The target, an Immunity protein 30 domain-containing protein from a Gammaproteobacteria bacterium: MREIKNIRNALWVGRFTKGERELFDECRMQIEKSSGNYKELMLFCMDCALKDIESGDHKMAAREIGVIHELPVYEEDFEEWDEAWFYKNQLSEYFDKNKNIDRVKRFIDILAKSQLQES

The starting minibinder: KKKKTKKEKKKKKFILFALNFLKDHAEVIIRIMKKLKKEADNGNPPDTDAIFKALKRILKNMIRILEKLLKMVDDPELKEIIEDFIEDLEKHL

Two binder helices cover a site that mixes hydrophobic target residues (L41, F44, V67, F86) with charged ones (D52, R63, E64, E70). Below, residues belong to the binder unless marked as the target's, and the parent sequence means the best design so far. All structures and binding effects here are computed, not measured.

In mutant K2R/K11R/N20M/E27R, the original K2 has no lasting contact, K11 grazes target E83, N20 rests on target F95 and V104, and E27 pairs with target R63. Put simply, this binder is predicted to stick far less tightly. No reliable pose emerges, but R27 may repel target R63.

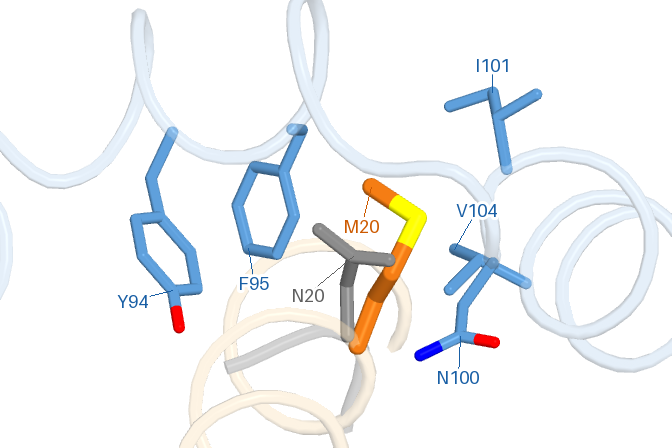
N20M overlaid on the parent pose near target F95 and V104, with the old side chain gray, the new orange and target residues blue. Each close-up shows one of several predicted models, with close polar atoms joined by dashes; only those that persist from model to model count as bonds in the text.

E39Y/M62R replaces E39, which touches target F44 and pairs with target K51, and M62, which lies against target Y74. The modeled complex suggests looser binding than with the parent sequence. Y39 keeps target F44 but loses the salt bridge, while R62 hydrogen-bonds to target Y74. The binder shifts, and F14 trades target W81, E83 and F86 for target F95 and F107. Either the lost bridge or the shift could be responsible.

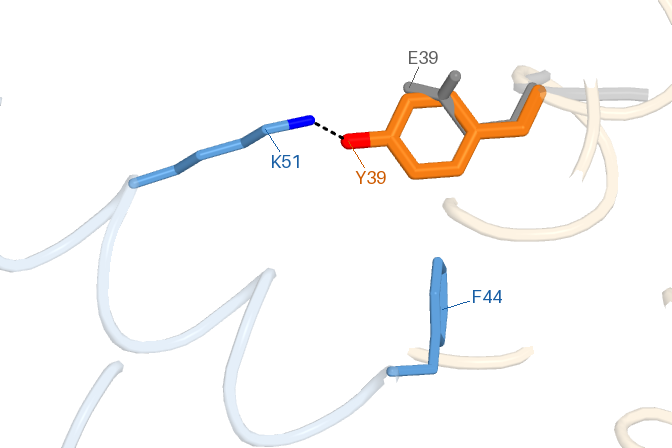
E39Y near target F44 and K51, with the parent overlaid on the new pose.

I15W/L19M/L36I/M62I alters two positions without steady contacts, plus L36 on target F44 and M62 on target Y74. The predicted interaction suffers greatly. The binder cannot be placed reliably, though isoleucine, which branches near the backbone, may fit those rings poorly.

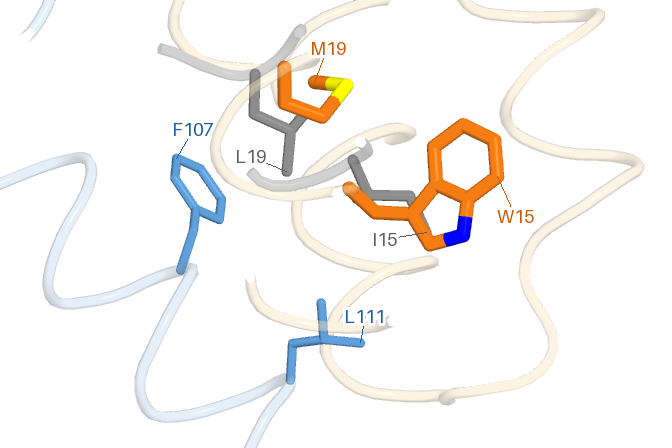
I15W/L19M on the parent pose near target F107 and L111.

D24N/A54L changes D24, hydrogen-bonded to target Y94, and A54, seated against target Y38 and L41. Here the pair sharply lowers predicted binding and leaves the pose uncertain. Leucine may be too large for alanine's space.

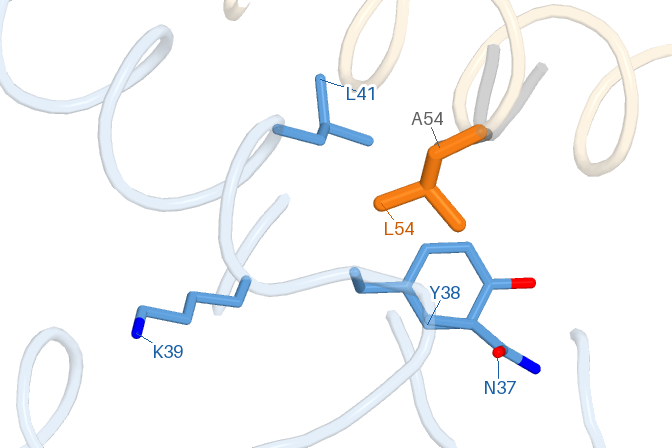
A54L on the parent pose near target Y38 and L41.

K12W/N61D replaces K12, against target L111, and N61, which touches target Y74 and hydrogen-bonds to its backbone. For this mutant, binding is expected to deteriorate greatly. There is no dependable structure, but aspartate lacks asparagine's side-chain hydrogen-bond donor, which could matter.

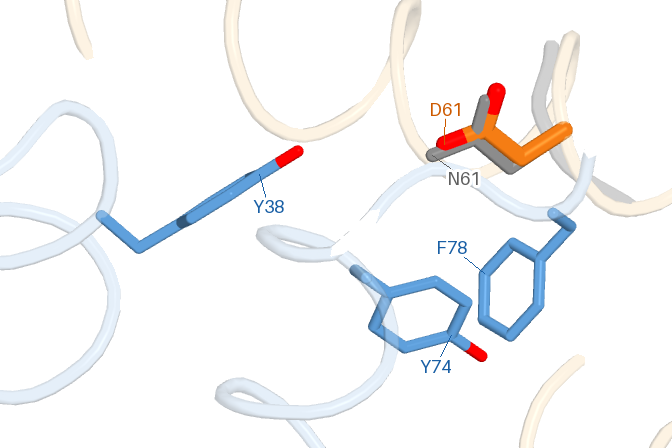
N61D near target Y38, Y74 and F78.

In F14Y/F21L/D24Q/R31N, both original phenylalanines touch target F86 among other residues, D24 bonds to target Y94, and R31 pairs with target D52. Put simply, the mutant is predicted to hold on much more weakly. Its placement is unresolved, and losing an aromatic ring and a salt bridge together may be costly.

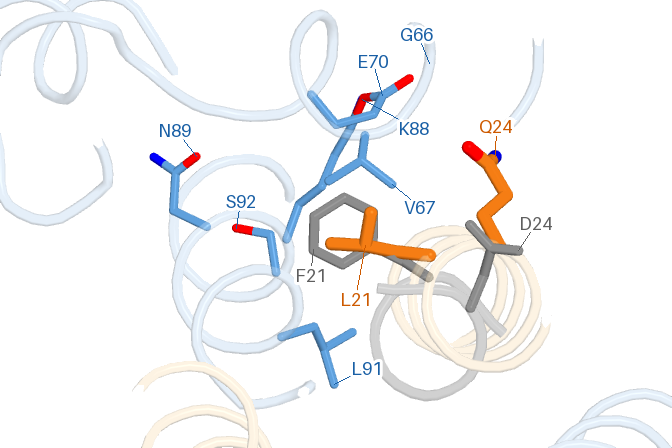
F21L/D24Q near target V67, E70 and L91.

K4E/E39D/I51A/L78V changes the unengaged K4, E39 at target F44 and K51, I51 on target E40, L41 and F44, and L78, which brushes target I110. Modeling suggests much looser binding, without settling on a pose. Alanine may leave a hydrophobic gap, and the shorter aspartate may not reach target K51.

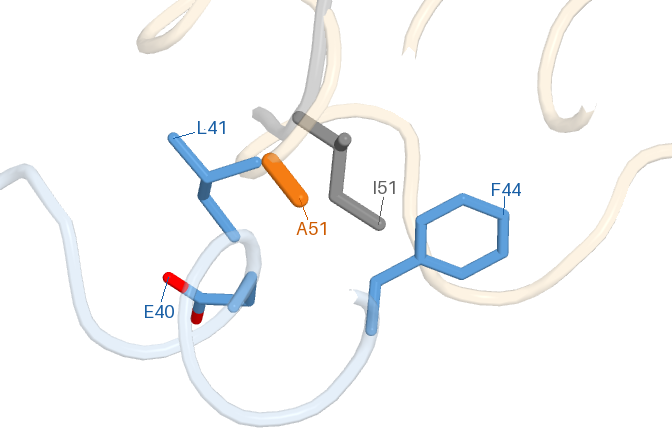
I51A on the parent pose near target E40, L41 and F44.

I32V/K68Y replaces I32, on target F44, and K68, which lies along target F78 and W81 and bonds to the former's backbone. The predicted interaction is essentially unaffected, and the parent sequence stays. V32 still meets target F44, while Y68 touches target W81 and bonds to its backbone. Elsewhere, D24 gains target R103, F21 swaps target F86 for target Y94, and F14 loses target W81. Gains and losses seem to cancel.

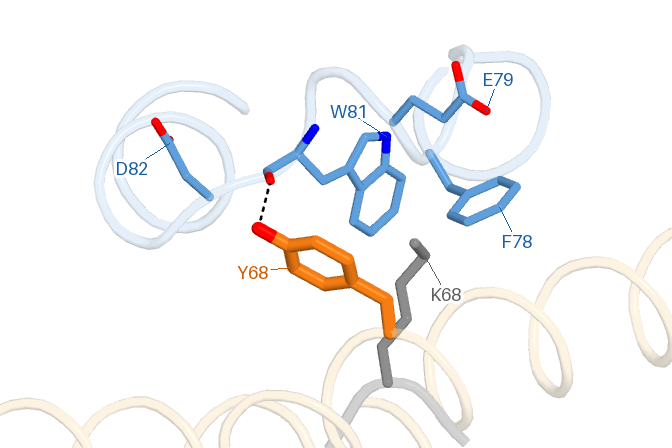
K68Y near target F78 and W81.

L16I/H25N/R57K/N61A alters L16 on target L111, H25 on target E70, R57 just reaching target N37 and Y38, and N61 at target Y74. Here computed binding falls steeply. No trustworthy pose shows why, although alanine cannot preserve N61's side-chain hydrogen bond.

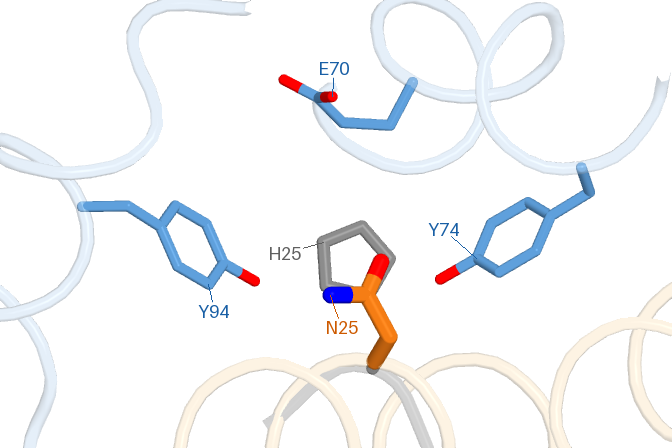
H25N on the parent pose near target E70 and Y74.

K2R/N20S/D24Q/L55F changes the free K2, N20 on target F95 and V104, D24 at target Y94, and L55 on target L41. For this mutant, predicted binding deteriorates severely and the geometry is unclear. Phenylalanine might crowd target L41, or position 24 might need its charge.

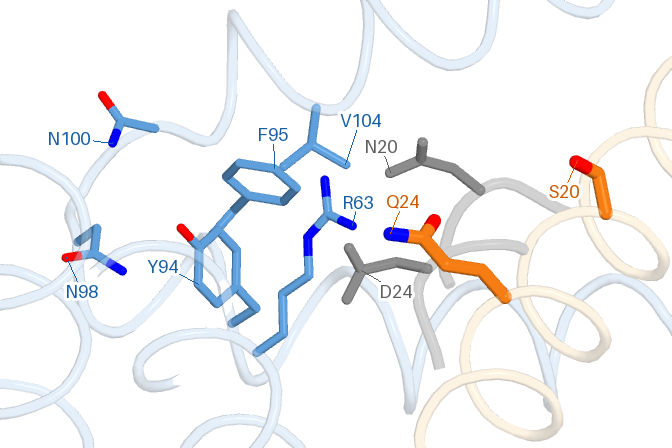
D24Q/N20S near target R63, Y94, F95 and V104.

H25L/A54M replaces H25, against target E70, and A54, against target Y38 and L41. Put simply, the binder is expected to stick far less well. With no firm pose, two readings remain plausible: position 54 again lacks room, or leucine is a poor neighbor for the target's glutamate.

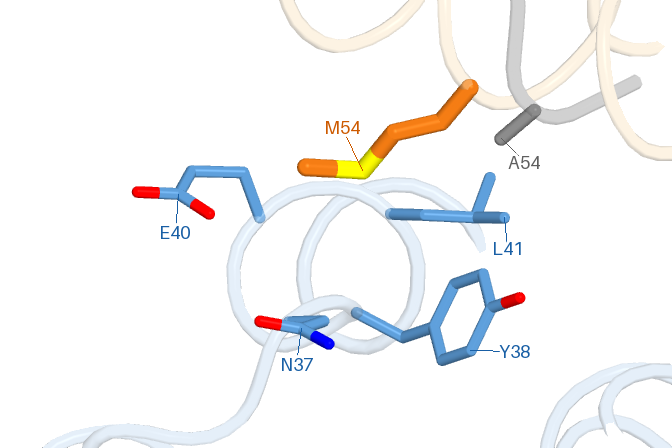
A54M near target Y38 and L41.

L16M/R57E/M62E/K68E alters L16 on target L111, R57 skimming target Y38, M62 on target Y74, and K68 on target F78 and W81. Modeling suggests a much looser hold and gives no dependable arrangement. Glutamates facing this aromatic surface may pay to shed water without finding charged partners.

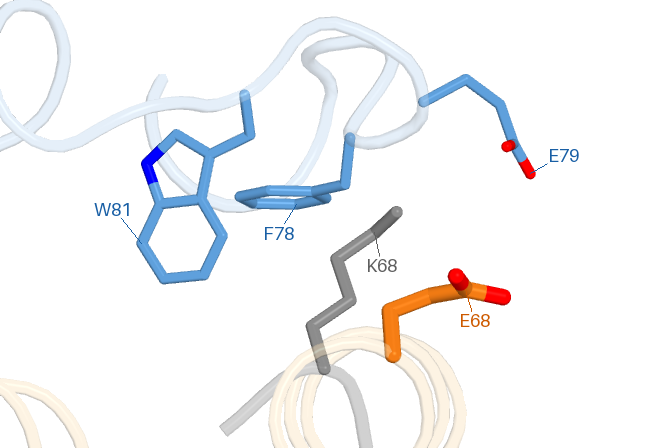
K68E on the parent pose near target F78, E79 and W81.

F17Y/V28H/L55M/R57F changes F17 among target F86, Y87 and F95, V28 on target R63, L55 on target L41, and the lightly engaged R57. The computed interaction suffers badly, with the pose undetermined. Polar groups at 17 and 28 may disturb nonpolar packing.

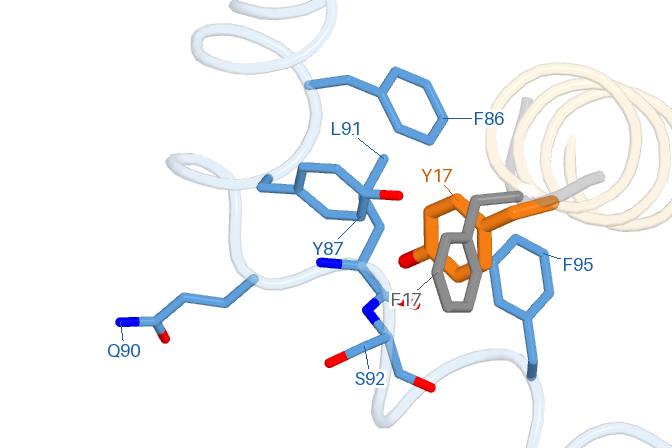
F17Y on the parent pose near target F86, Y87 and F95.

K13M/F14M/E27Y/I65V replaces the unengaged K13, F14 on target W81, D82, E83 and F86, E27 paired with target R63, and I65 on target F78 and W81. Here the substitutions lower predicted binding. The structure is uncertain, but removing F14's ring or E27's charge could contribute.

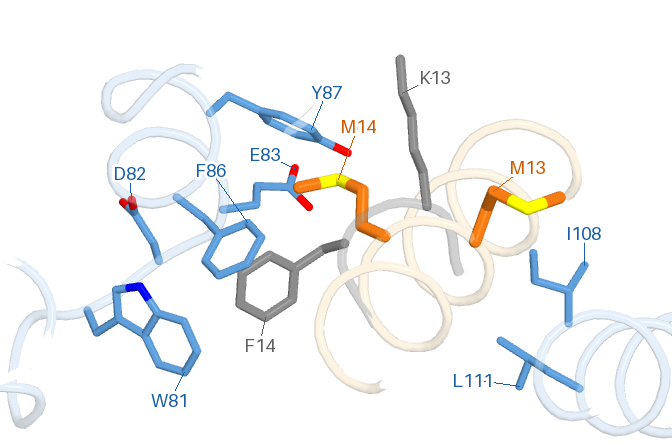
F14M/K13M on the parent pose near target W81, E83, F86 and L111.

F21Y/L22F changes F21, against target E70, F86 and L91, and L22, which has no regular partner. For this mutant, predicted binding improves, and it becomes the parent sequence. In a shifted pose, Y21 keeps target L91 and hydrogen-bonds to target E70, while F22 reaches target F86. Tyrosine plausibly suits this mixed surface because, unlike the earlier leucine, it retains a ring and offers the carboxylate a hydroxyl. Neither substitution is tested alone.

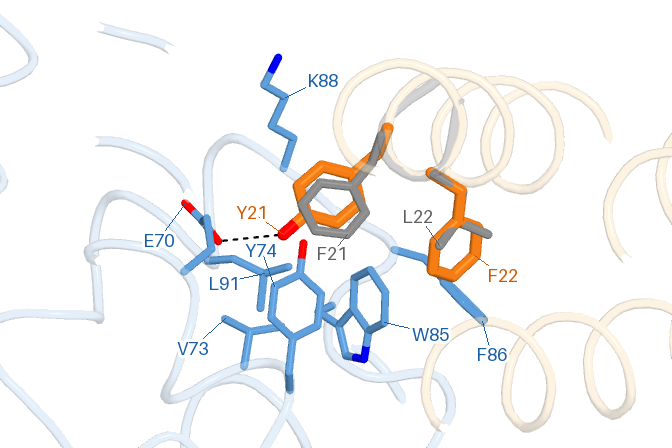
F21Y/L22F near target E70, F86 and L91, with the previous binder overlaid on the new pose.

N20V/I32L/P45L/R57K builds on that parent sequence, where N20 now lacks a steady contact, I32 touches target F44 and E64, P45 touches target F44, and R57 hydrogen-bonds to target Y38. Put simply, this binder is predicted to stick more tightly, and all four substitutions are kept. The pose shifts again: V20 meets target F107, L32 adds target C48, and L45 stays on target F44. K57 only grazes target Y38, and K35 leaves target F44. Added hydrophobic contact apparently outweighs these losses. R57K also appeared in a much poorer mutant, so it may simply be tolerated here.

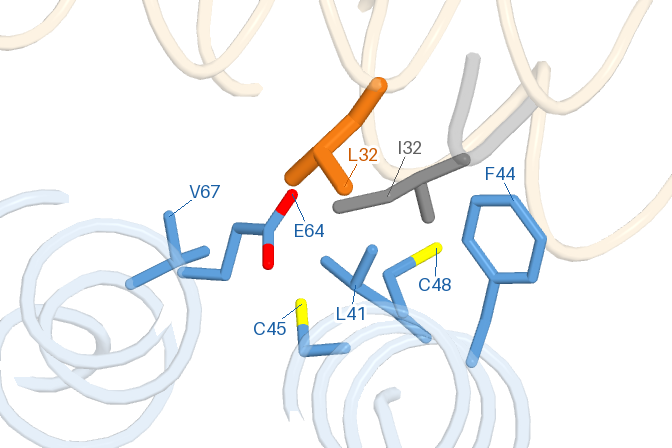
I32L near target F44, C48 and E64.

The best design carries N20V/F21Y/L22F/I32L/P45L/R57K and is predicted to bind far better than the start, with a confidently modeled interface: KKKKTKKEKKKKKFILFALVYFKDHAEVIIRLMKKLKKEADNGNLPDTDAIFKALKKILKNMIRILEKLLKMVDDPELKEIIEDFIEDLEKHL

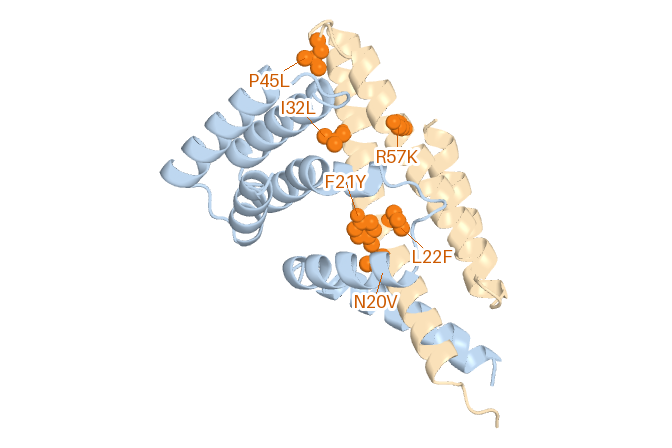
The final complex, with the target pale blue, the binder pale orange and side chains that differ from the start as orange spheres.

The predictions favor a binder that covers the target's hydrophobic patches and matches the charges between them. On the first helix, that means aromatic F14, F17 and Y21 around target F86 and L91, a hydroxyl at 21 for target E70, and aliphatic L19 and V20 on target F107. F22 is retained, though its contact does not persist in the final model. Nonpolar L32, L36, L45 and I51 surround target F44, while I58, M62 and I65 on the second helix cover target Y74 and F78. Acidic D24, E27 and E39 pair with target R103, R63 and K51 respectively, and basic R31 and K35 pair with target D52 and E64.

Because every mutant combines substitutions, the cautions are inferences. The predictions argue against enlarging A54, trimming I51, removing the rings at 14 or 21, placing a charge at 62, or giving up the salt bridges.